Student: The target is a bacterial Fido domain-containing protein: MKTIHTLTVPDMMWVNAQVCGGQQPWDYATLEEAVFNQYAHGGNHDLAGQAARFLIGFGKLRPFKMGNEATAFVGLVAFLAMNGKGLHLEDADAAAWVENLMAEQAHDGAKAKIEVILEEHGQHGHYGVPDVQGILREALATYPKAVSELKAKGHVAAIA

The starting minibinder is: SSFFKVSEEAKKEILSAFREMVKTKEELIKAHAAGDKKETNAALDRAMYWSDKFRDLLVQNGLMEILVRLRKQKNSEEAEKLLIEILKKV

Structure prediction before any mutation:
């Protein structure tokens, strides 16, 4: 079984700051839980399933005051890229796709939507270690319109 | 995975990175709570560096699976104790 590479809490805080143009209030315990949704628990070692859990969980938990949807999407793209996968998804279509996927009530529905556009992607990194900073910057550079739209439409969480 | 013996030097690096990760996380949380935006940004850079370093060291030594176990500990002190015990056995 191959190791699934994951993003860290600081990685996601950095992404949120980029998306929002500055640091947002967060609930640290909620953010740890949202980031932890990348991990398989029990017998679930399925990249698309882990990605779905991460995206849906992030949307439910809303650990940041602002930008949760855009932050989660950049995280999703980066998580997949760290594991050699990409999305067959244009910037112009991505915001609508994310909104549709986050409207899923069931994990399996979200997983299926990821699977149908999943594709092979070139690896970033040295000696089996992904270049997380480069991957995050590339994700932001690939989806600037989607990020802007998701931020503009995003719900503000009740954080101090 | 089970194909690597973890060198004593690697064990020291892993534990050191864990301790720095915990320290920088605490600094980040404190700066954010104080509303100090300049220090929050600086602390985030340090926290990213050490969190990435710790993860990279775990990957390089086939130990990524321990993250779930460490996350389940009630605090960083108990997580460190568990890490030390794991490193004794690899």
């Amino acid at each position: 079984m191959k190791t699934i590479h994951t993003l860290t809490v600081p990685d996601m805080m950095w992404v949120n700051a980029q998306v929002c143009g500055g640091q947002q209030p967060w609930d640290y315990a909620t953010l740890e839980e949202a980031v932890f949704n990348q991990y398989a628990h029990g017998g679930n070692h399925d990249l698309a399933g882990q990605a779905a859990r991460f995206l849906i969980g992030f949307g439910k938990l809303r650990p940041f005051k602002m930008g949760n949807e855009a932050t989660a999407f950049v995280g999703l793209v980066a998580f997949l890229a760290m594991n050699g996968k990409g999305l067959h998804l244009e910037d112009a279509d991505a915001a609508a796709w994310v909104e549709n996927l986050m409207a899923e009530q069931a994990h399996d529905g979200a997983k299926a939507k990821i699977e149908v556009i999943l594709e092979e992607h070139g690896q970033h990194g040295h000696y089996g270690v992904p270049d997380v900073q480069g991957i995050l910057r590339e994700a932001l550079a690939t989806y600037p319109k989607a990020v802007s739209e998701l931020k503009a439409k995003g719900h503000v969480a009740a954080i101090a | 995975s089970s194909f690597f013996k973890v060198s004593e030097e690697a064990k020291k690096e892993i534990l050191s990175a864990f301790r720095e990760m915990v320290k920088t996380k605490e600094e980040l949380i404190k700066a954010h709570a104080a509303g100090d935006k300049k220090e929050t940004n600086a602390a985030l850079d340090r926290a990213m560096y050490w969190s990435d370093k710790f993860r990279d060291l775990l990957v390089q030594n086939g130990l990524m699976e321990i993250l779930v176990r460490l996350r389940k500990q009630k605090n960083s002190e108990e997580a460190e104790k568990l890490l030390i015990e794991i490193l004794k056995k690899v």

Tutor: Every complex here is a model, and every binding outcome is a prediction drawn from such models.

Student: The first design is L28F/N41P. Binder L28 rests on target M13 and W26, and N41 hydrogen-bonds to target Q23. What happens?

Tutor: Predicted affinity is essentially unchanged, so the baseline stays. F28 adds contact with target Q23, while P41 loses the hydrogen bond. The two effects may cancel.

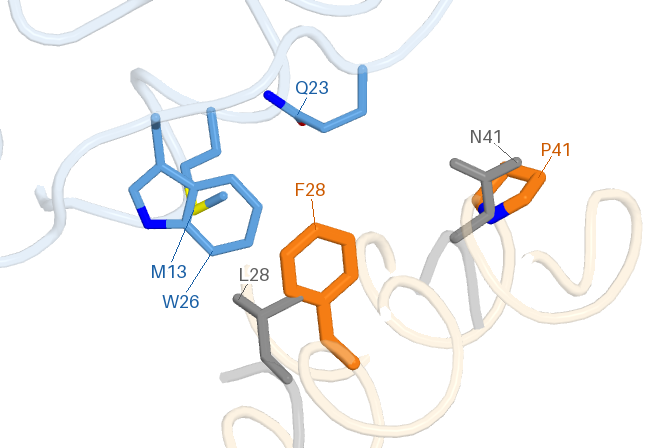
L28F/N41P beside target M13, Q23 and W26, with old side chains gray, new ones orange and target residues blue. Here and below, any dashes link polar atoms that lie close in one sampled model; the text counts only contacts that most of the models share.

Student: What about H32I/L44K? H32 hydrogen-bonds to the target's Q24 backbone and touches P25 and W26, while L44 sits against target P10, M13 and W14.

Tutor: Predicted affinity decreases sharply, and no reliable complex emerges. Isoleucine cannot make that hydrogen bond, and lysine brings charge to a nonpolar patch. Either could be responsible.

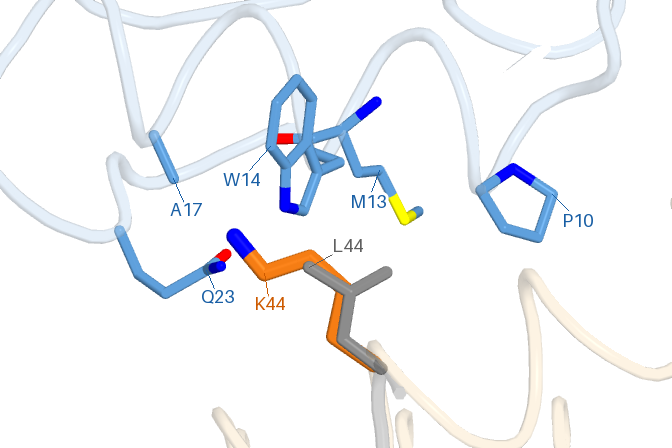
L44K overlaid on the baseline pose, near target P10, M13 and W14.

Student: And L44K/K72R, where K72 has no lasting target contact?

Tutor: This is computed to be very unfavorable, again without a trustworthy pose. K72R is conservative, so suspicion falls on burying a charge at binder position 44.

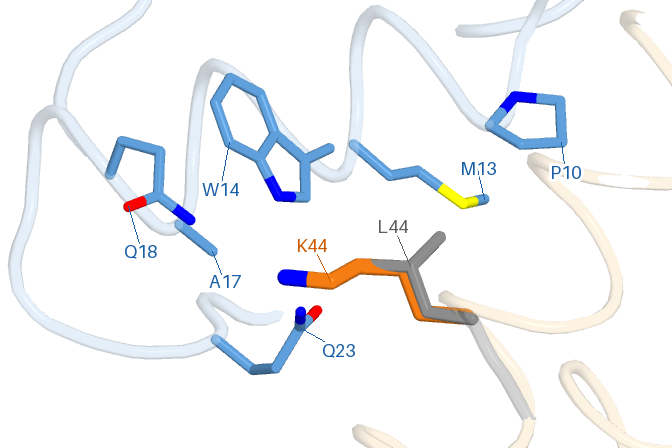
L44K superimposed on the baseline pose, facing target P10, M13, W14 and A17.

Student: In M48W/R55S, M48 lies on target P10 and W14. R55 pairs with target D11 and hydrogen-bonds to the T6 backbone.

Tutor: The pair is predicted to diminish binding greatly, and the binder finds no convincing position. Tryptophan may be too bulky, and serine is too short and uncharged to replace the arginine.

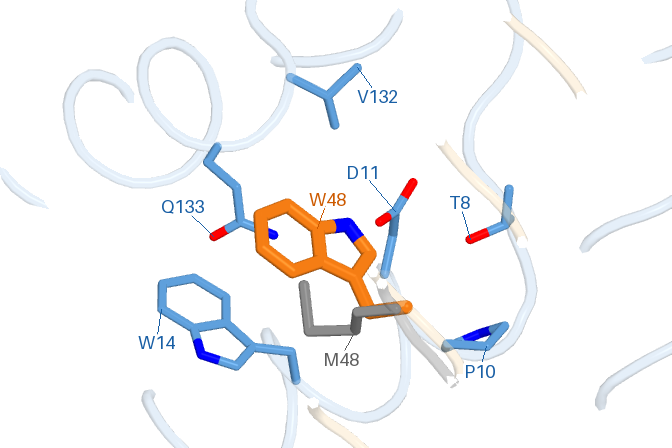
M48W placed on the baseline pose, among target P10, D11, W14 and Q133.

Student: How does E26D/D52R fare? E26 makes no regular target contact, and D52 sits near target D11.

Tutor: Predicted affinity increases greatly, making this the baseline. R52 takes over R55's salt bridge to target D11 and hydrogen bond to the T6 backbone, and touches V132. Binder R55 now hydrogen-bonds to target Y39. D26 stays uninvolved, so turning repulsion into attraction at position 52 is the likely cause.

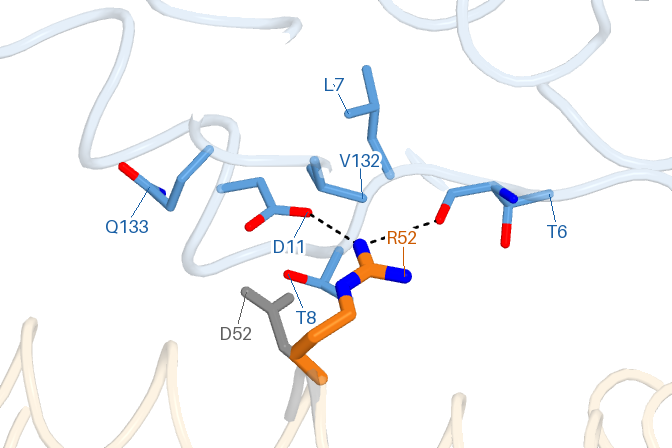
D52R with target T6, D11 and V132.

Student: Next is R71H/S76D. R71 touches target F36 and hydrogen-bonds to the E32 backbone, while S76 has no steady partner.

Tutor: It is predicted to boost binding, and both replacements join the baseline. H71 lies against target E32 and F36, where a compact ring may fit well, and D76 remains off the interface. Along the second helix, binder S51, R52 and R55 gain hydrogen bonds to target T8, Q133 and the T6 backbone respectively, R52 giving up that last one. Neither replacement can be credited alone.

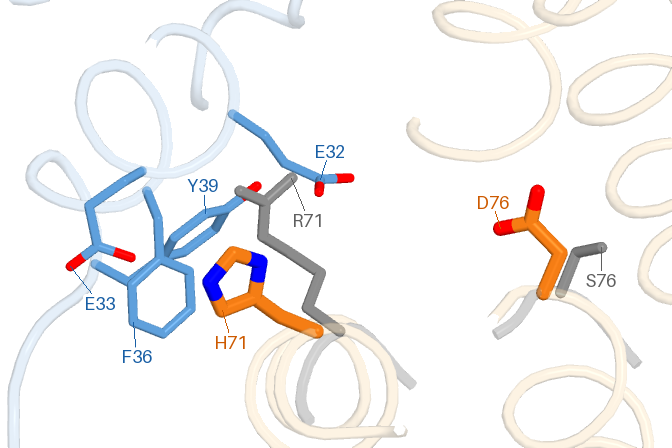
R71H/S76D, with target E32, F36 and Y39.

Student: Now L28Y/D56I. In this baseline, L28 touches only target M13, and D56 touches target V129.

Tutor: Predicted affinity decreases. Y28 adds target W26 and a hydrogen bond to Q23, and I56 still meets V129. However, the three hydrogen bonds just gained disappear, so the replacements may shift the binder's seating.

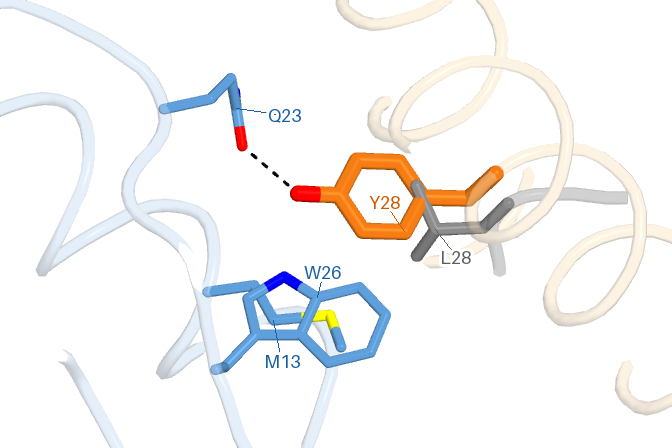
L28Y next to target M13, Q23 and W26.

Student: L44Y/D56N changes the leucine on target P10, M13 and W14, and the aspartate on V129. What follows?

Tutor: The design is computed to be strongly unfavorable. Both positions keep their partners, and Y44 hydrogen-bonds to the target's P10 backbone. But binder H32 and N41 lose their hydrogen bonds, and T40 leaves target Q23. The larger ring plausibly pushes that target loop away.

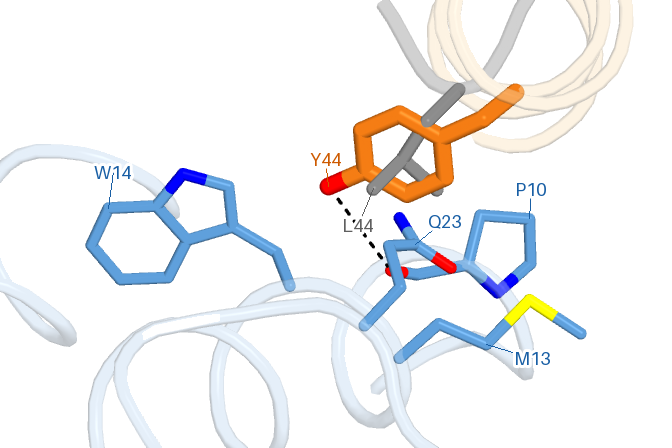
L44Y with target P10, M13, W14 and Q23.

Student: And T40S/L44Y, where T40 leans on target Q23?

Tutor: Predicted affinity decreases steeply, with no dependable pose. Serine removes only a methyl group, so this adds to the suspicion that tyrosine is too large at position 44.

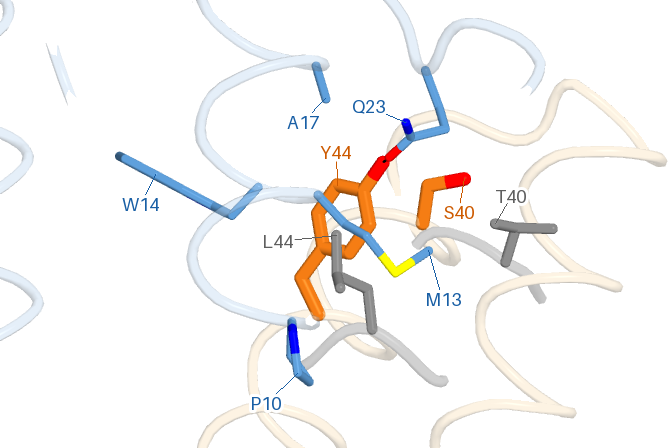
L44Y/T40S laid over the baseline pose, near target M13, W14 and Q23.

Student: What about L28Y/R52M? L28 touches target M13, and R52 engages target D11, V132 and Q133.

Tutor: That is predicted to diminish binding severely. M52 only grazes target T8, and the lost salt bridge probably matters. Y28 again hydrogen-bonds to target Q23, but binder H32 and N41 lose their hydrogen bonds to that loop, so both replacements may contribute.

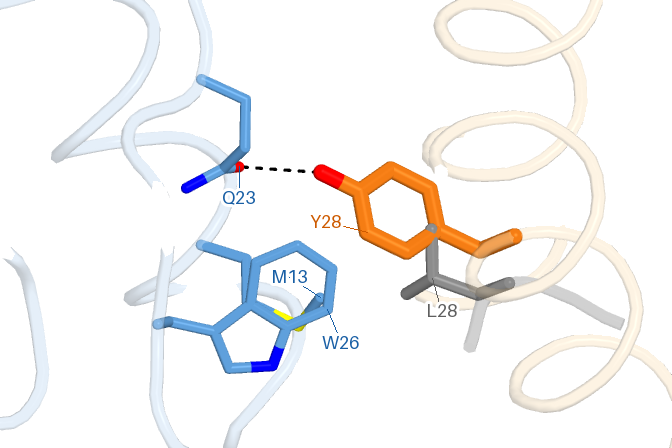
L28Y alongside target M13, Q23 and W26.

Student: In K25Q/H71T, K25 lies along target Y28, and H71 against target E32 and F36.

Tutor: Predicted affinity decreases by a wide margin. Q25 hydrogen-bonds to target Y28 instead of packing on it, and T71 keeps only F36. Binder S51 also loses its hold on target T8 and P10. The shorter side chains may cover too little surface.

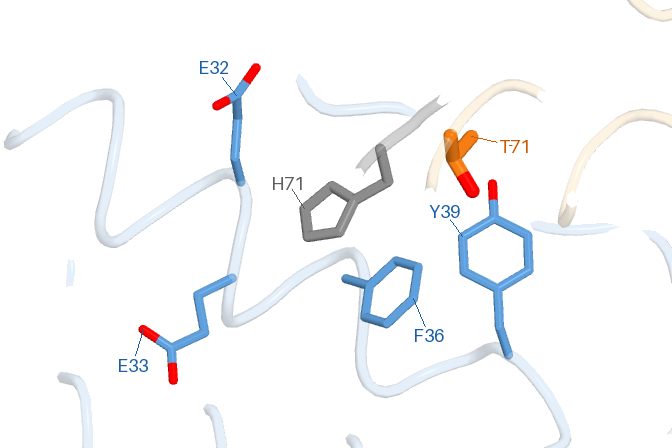
H71T near target E32 and F36.

Student: Does L28K/L44I matter? Both leucines touch target M13, and L44 also meets P10 and W14.

Tutor: It is computed to be unfavorable. K28 keeps target M13 and hydrogen-bonds to target Y28, while I44 trades P10 for W26. Binder S51 and R52 lose their bonds to target T8 and Q133. Leucine's shape may matter at 44, though the lysine clouds that reading.

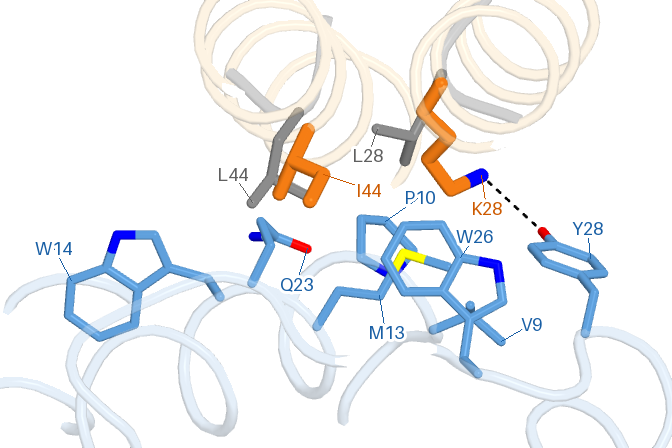
L44I/L28K among target P10, M13, W14, W26 and Y28.

Student: Then L28T/L67A, with L28 on target M13 and L67 on target Y39?

Tutor: Predicted affinity decreases. T28 merely brushes target M13 and W26, while A67 still reaches Y39. Both replacements shrink the side chain, which probably leaves less nonpolar surface buried.

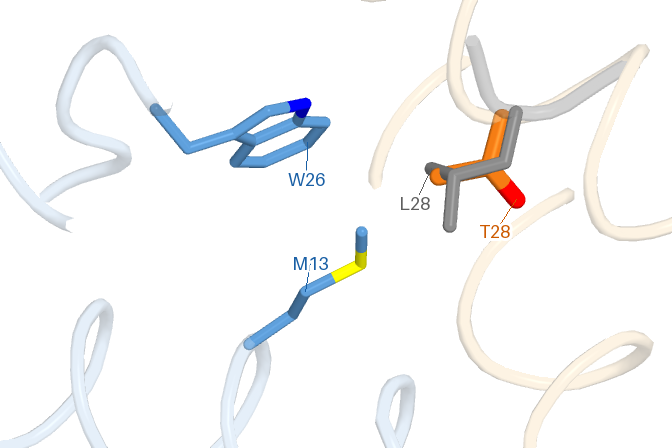
L28T beside target M13 and W26.

Student: What about K37I/R52Y? K37 skims target Q23, and R52 makes the salt bridge to target D11.

Tutor: The result is computed to be highly unfavorable. I37 has no stable contact. Y52 hydrogen-bonds to target D11 and touches V132 and Q133, but it is neutral. Together with R52M, this suggests that the site needs positive charge.

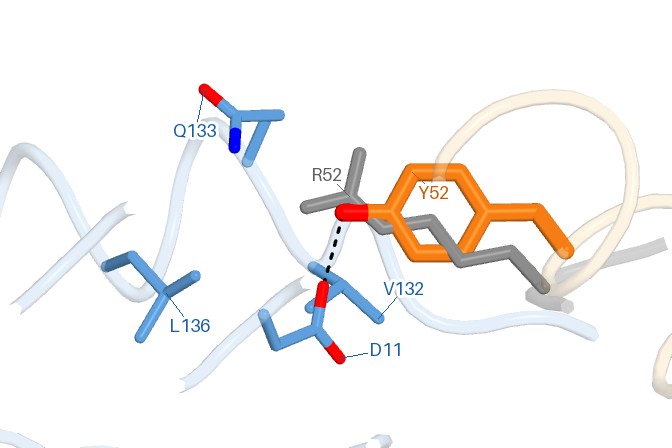
R52Y with target D11, V132 and Q133.

Student: H32V/N41L replaces the residues that hydrogen-bond to the target's Q24 backbone and Q23. How does it do?

Tutor: It is predicted to diminish binding greatly. V32 retains only target W26, and L41 has no consistent partner. Nonpolar side chains cannot supply those hydrogen bonds, which likely loosens the grip on this loop.

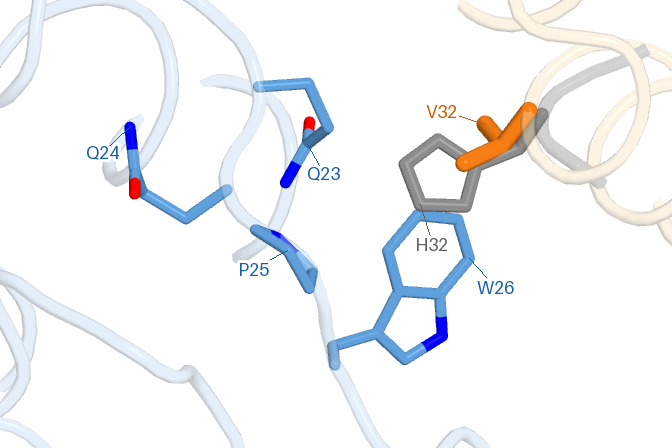
H32V by target Q23, Q24, P25 and W26.

Student: And N41E/R55Y? N41 hydrogen-bonds to target Q23, and R55 to target T6 and Y39.

Tutor: Predicted affinity holds about level, and the baseline stays. E41 hardly reaches target Q23. Y55 keeps a hydrogen bond to Y39 and lies against T8, while binder R52 picks up the T6 backbone. N41's bond therefore looks dispensable, pointing to H32 as the greater loss in H32V/N41L.

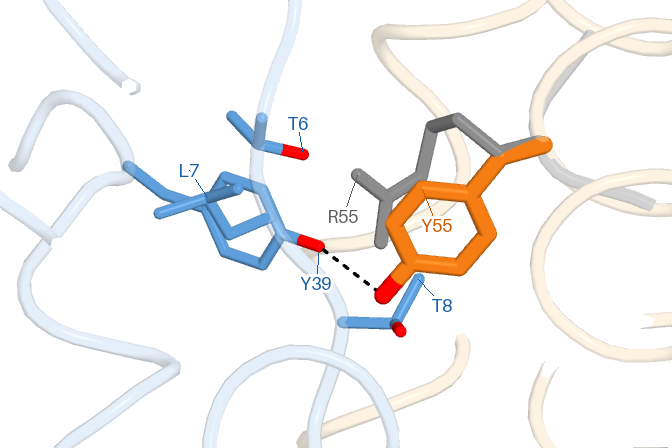
R55Y near target T6, T8 and Y39.

Student: In S51A/L67I, S51 touches target T8 and P10, hydrogen-bonding to T8, and L67 rests on target Y39.

Tutor: The effect is computed to be roughly neutral, so neither is kept. A51 and I67 preserve the packing, suggesting that the serine's hydrogen bond adds little.

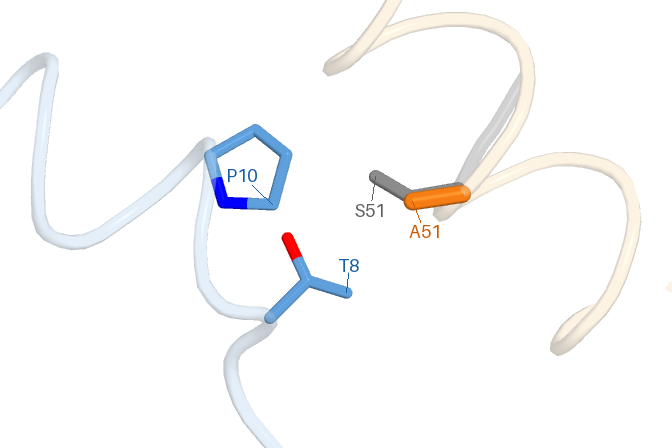
S51A against target T8 and P10.

Student: Which design is best overall?

Tutor: The one carrying E26D/D52R/R71H/S76D, with a confidently modeled interface and predicted affinity far above the start: SSFFKVSEEAKKEILSAFREMVKTKDELIKAHAAGDKKETNAALDRAMYWSRKFRDLLVQNGLMEILVRLHKQKNDEEAEKLLIEILKKV

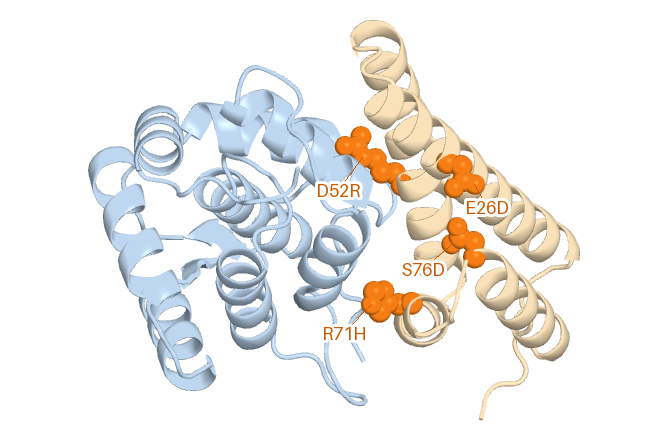
The final complex, with the target pale blue, the binder pale orange and side chains that differ from the start as orange spheres.

Student: What does this target want from a binder?

Tutor: The predictions favor arginine at binder position 52, opposite target D11, and leucine at 44, against target P10, M13 and W14, with methionine beside it at 48. They favor histidine at 32 for the target's Q24 backbone, and a sizable nonpolar residue at 28 for M13. At the edges, lysine at 25 suits target Y28, and histidine at 71 suits E32 and F36.

Binder positions 41, 51, 55 and 67 appear more tolerant: alanine serves at 51, tyrosine at 55 and isoleucine at 67. The models argue against an acidic or neutral residue at 52, charge or a bulky ring at 44, and a nonpolar residue at 32. Since the replacements come in pairs, each of these preferences is an inference.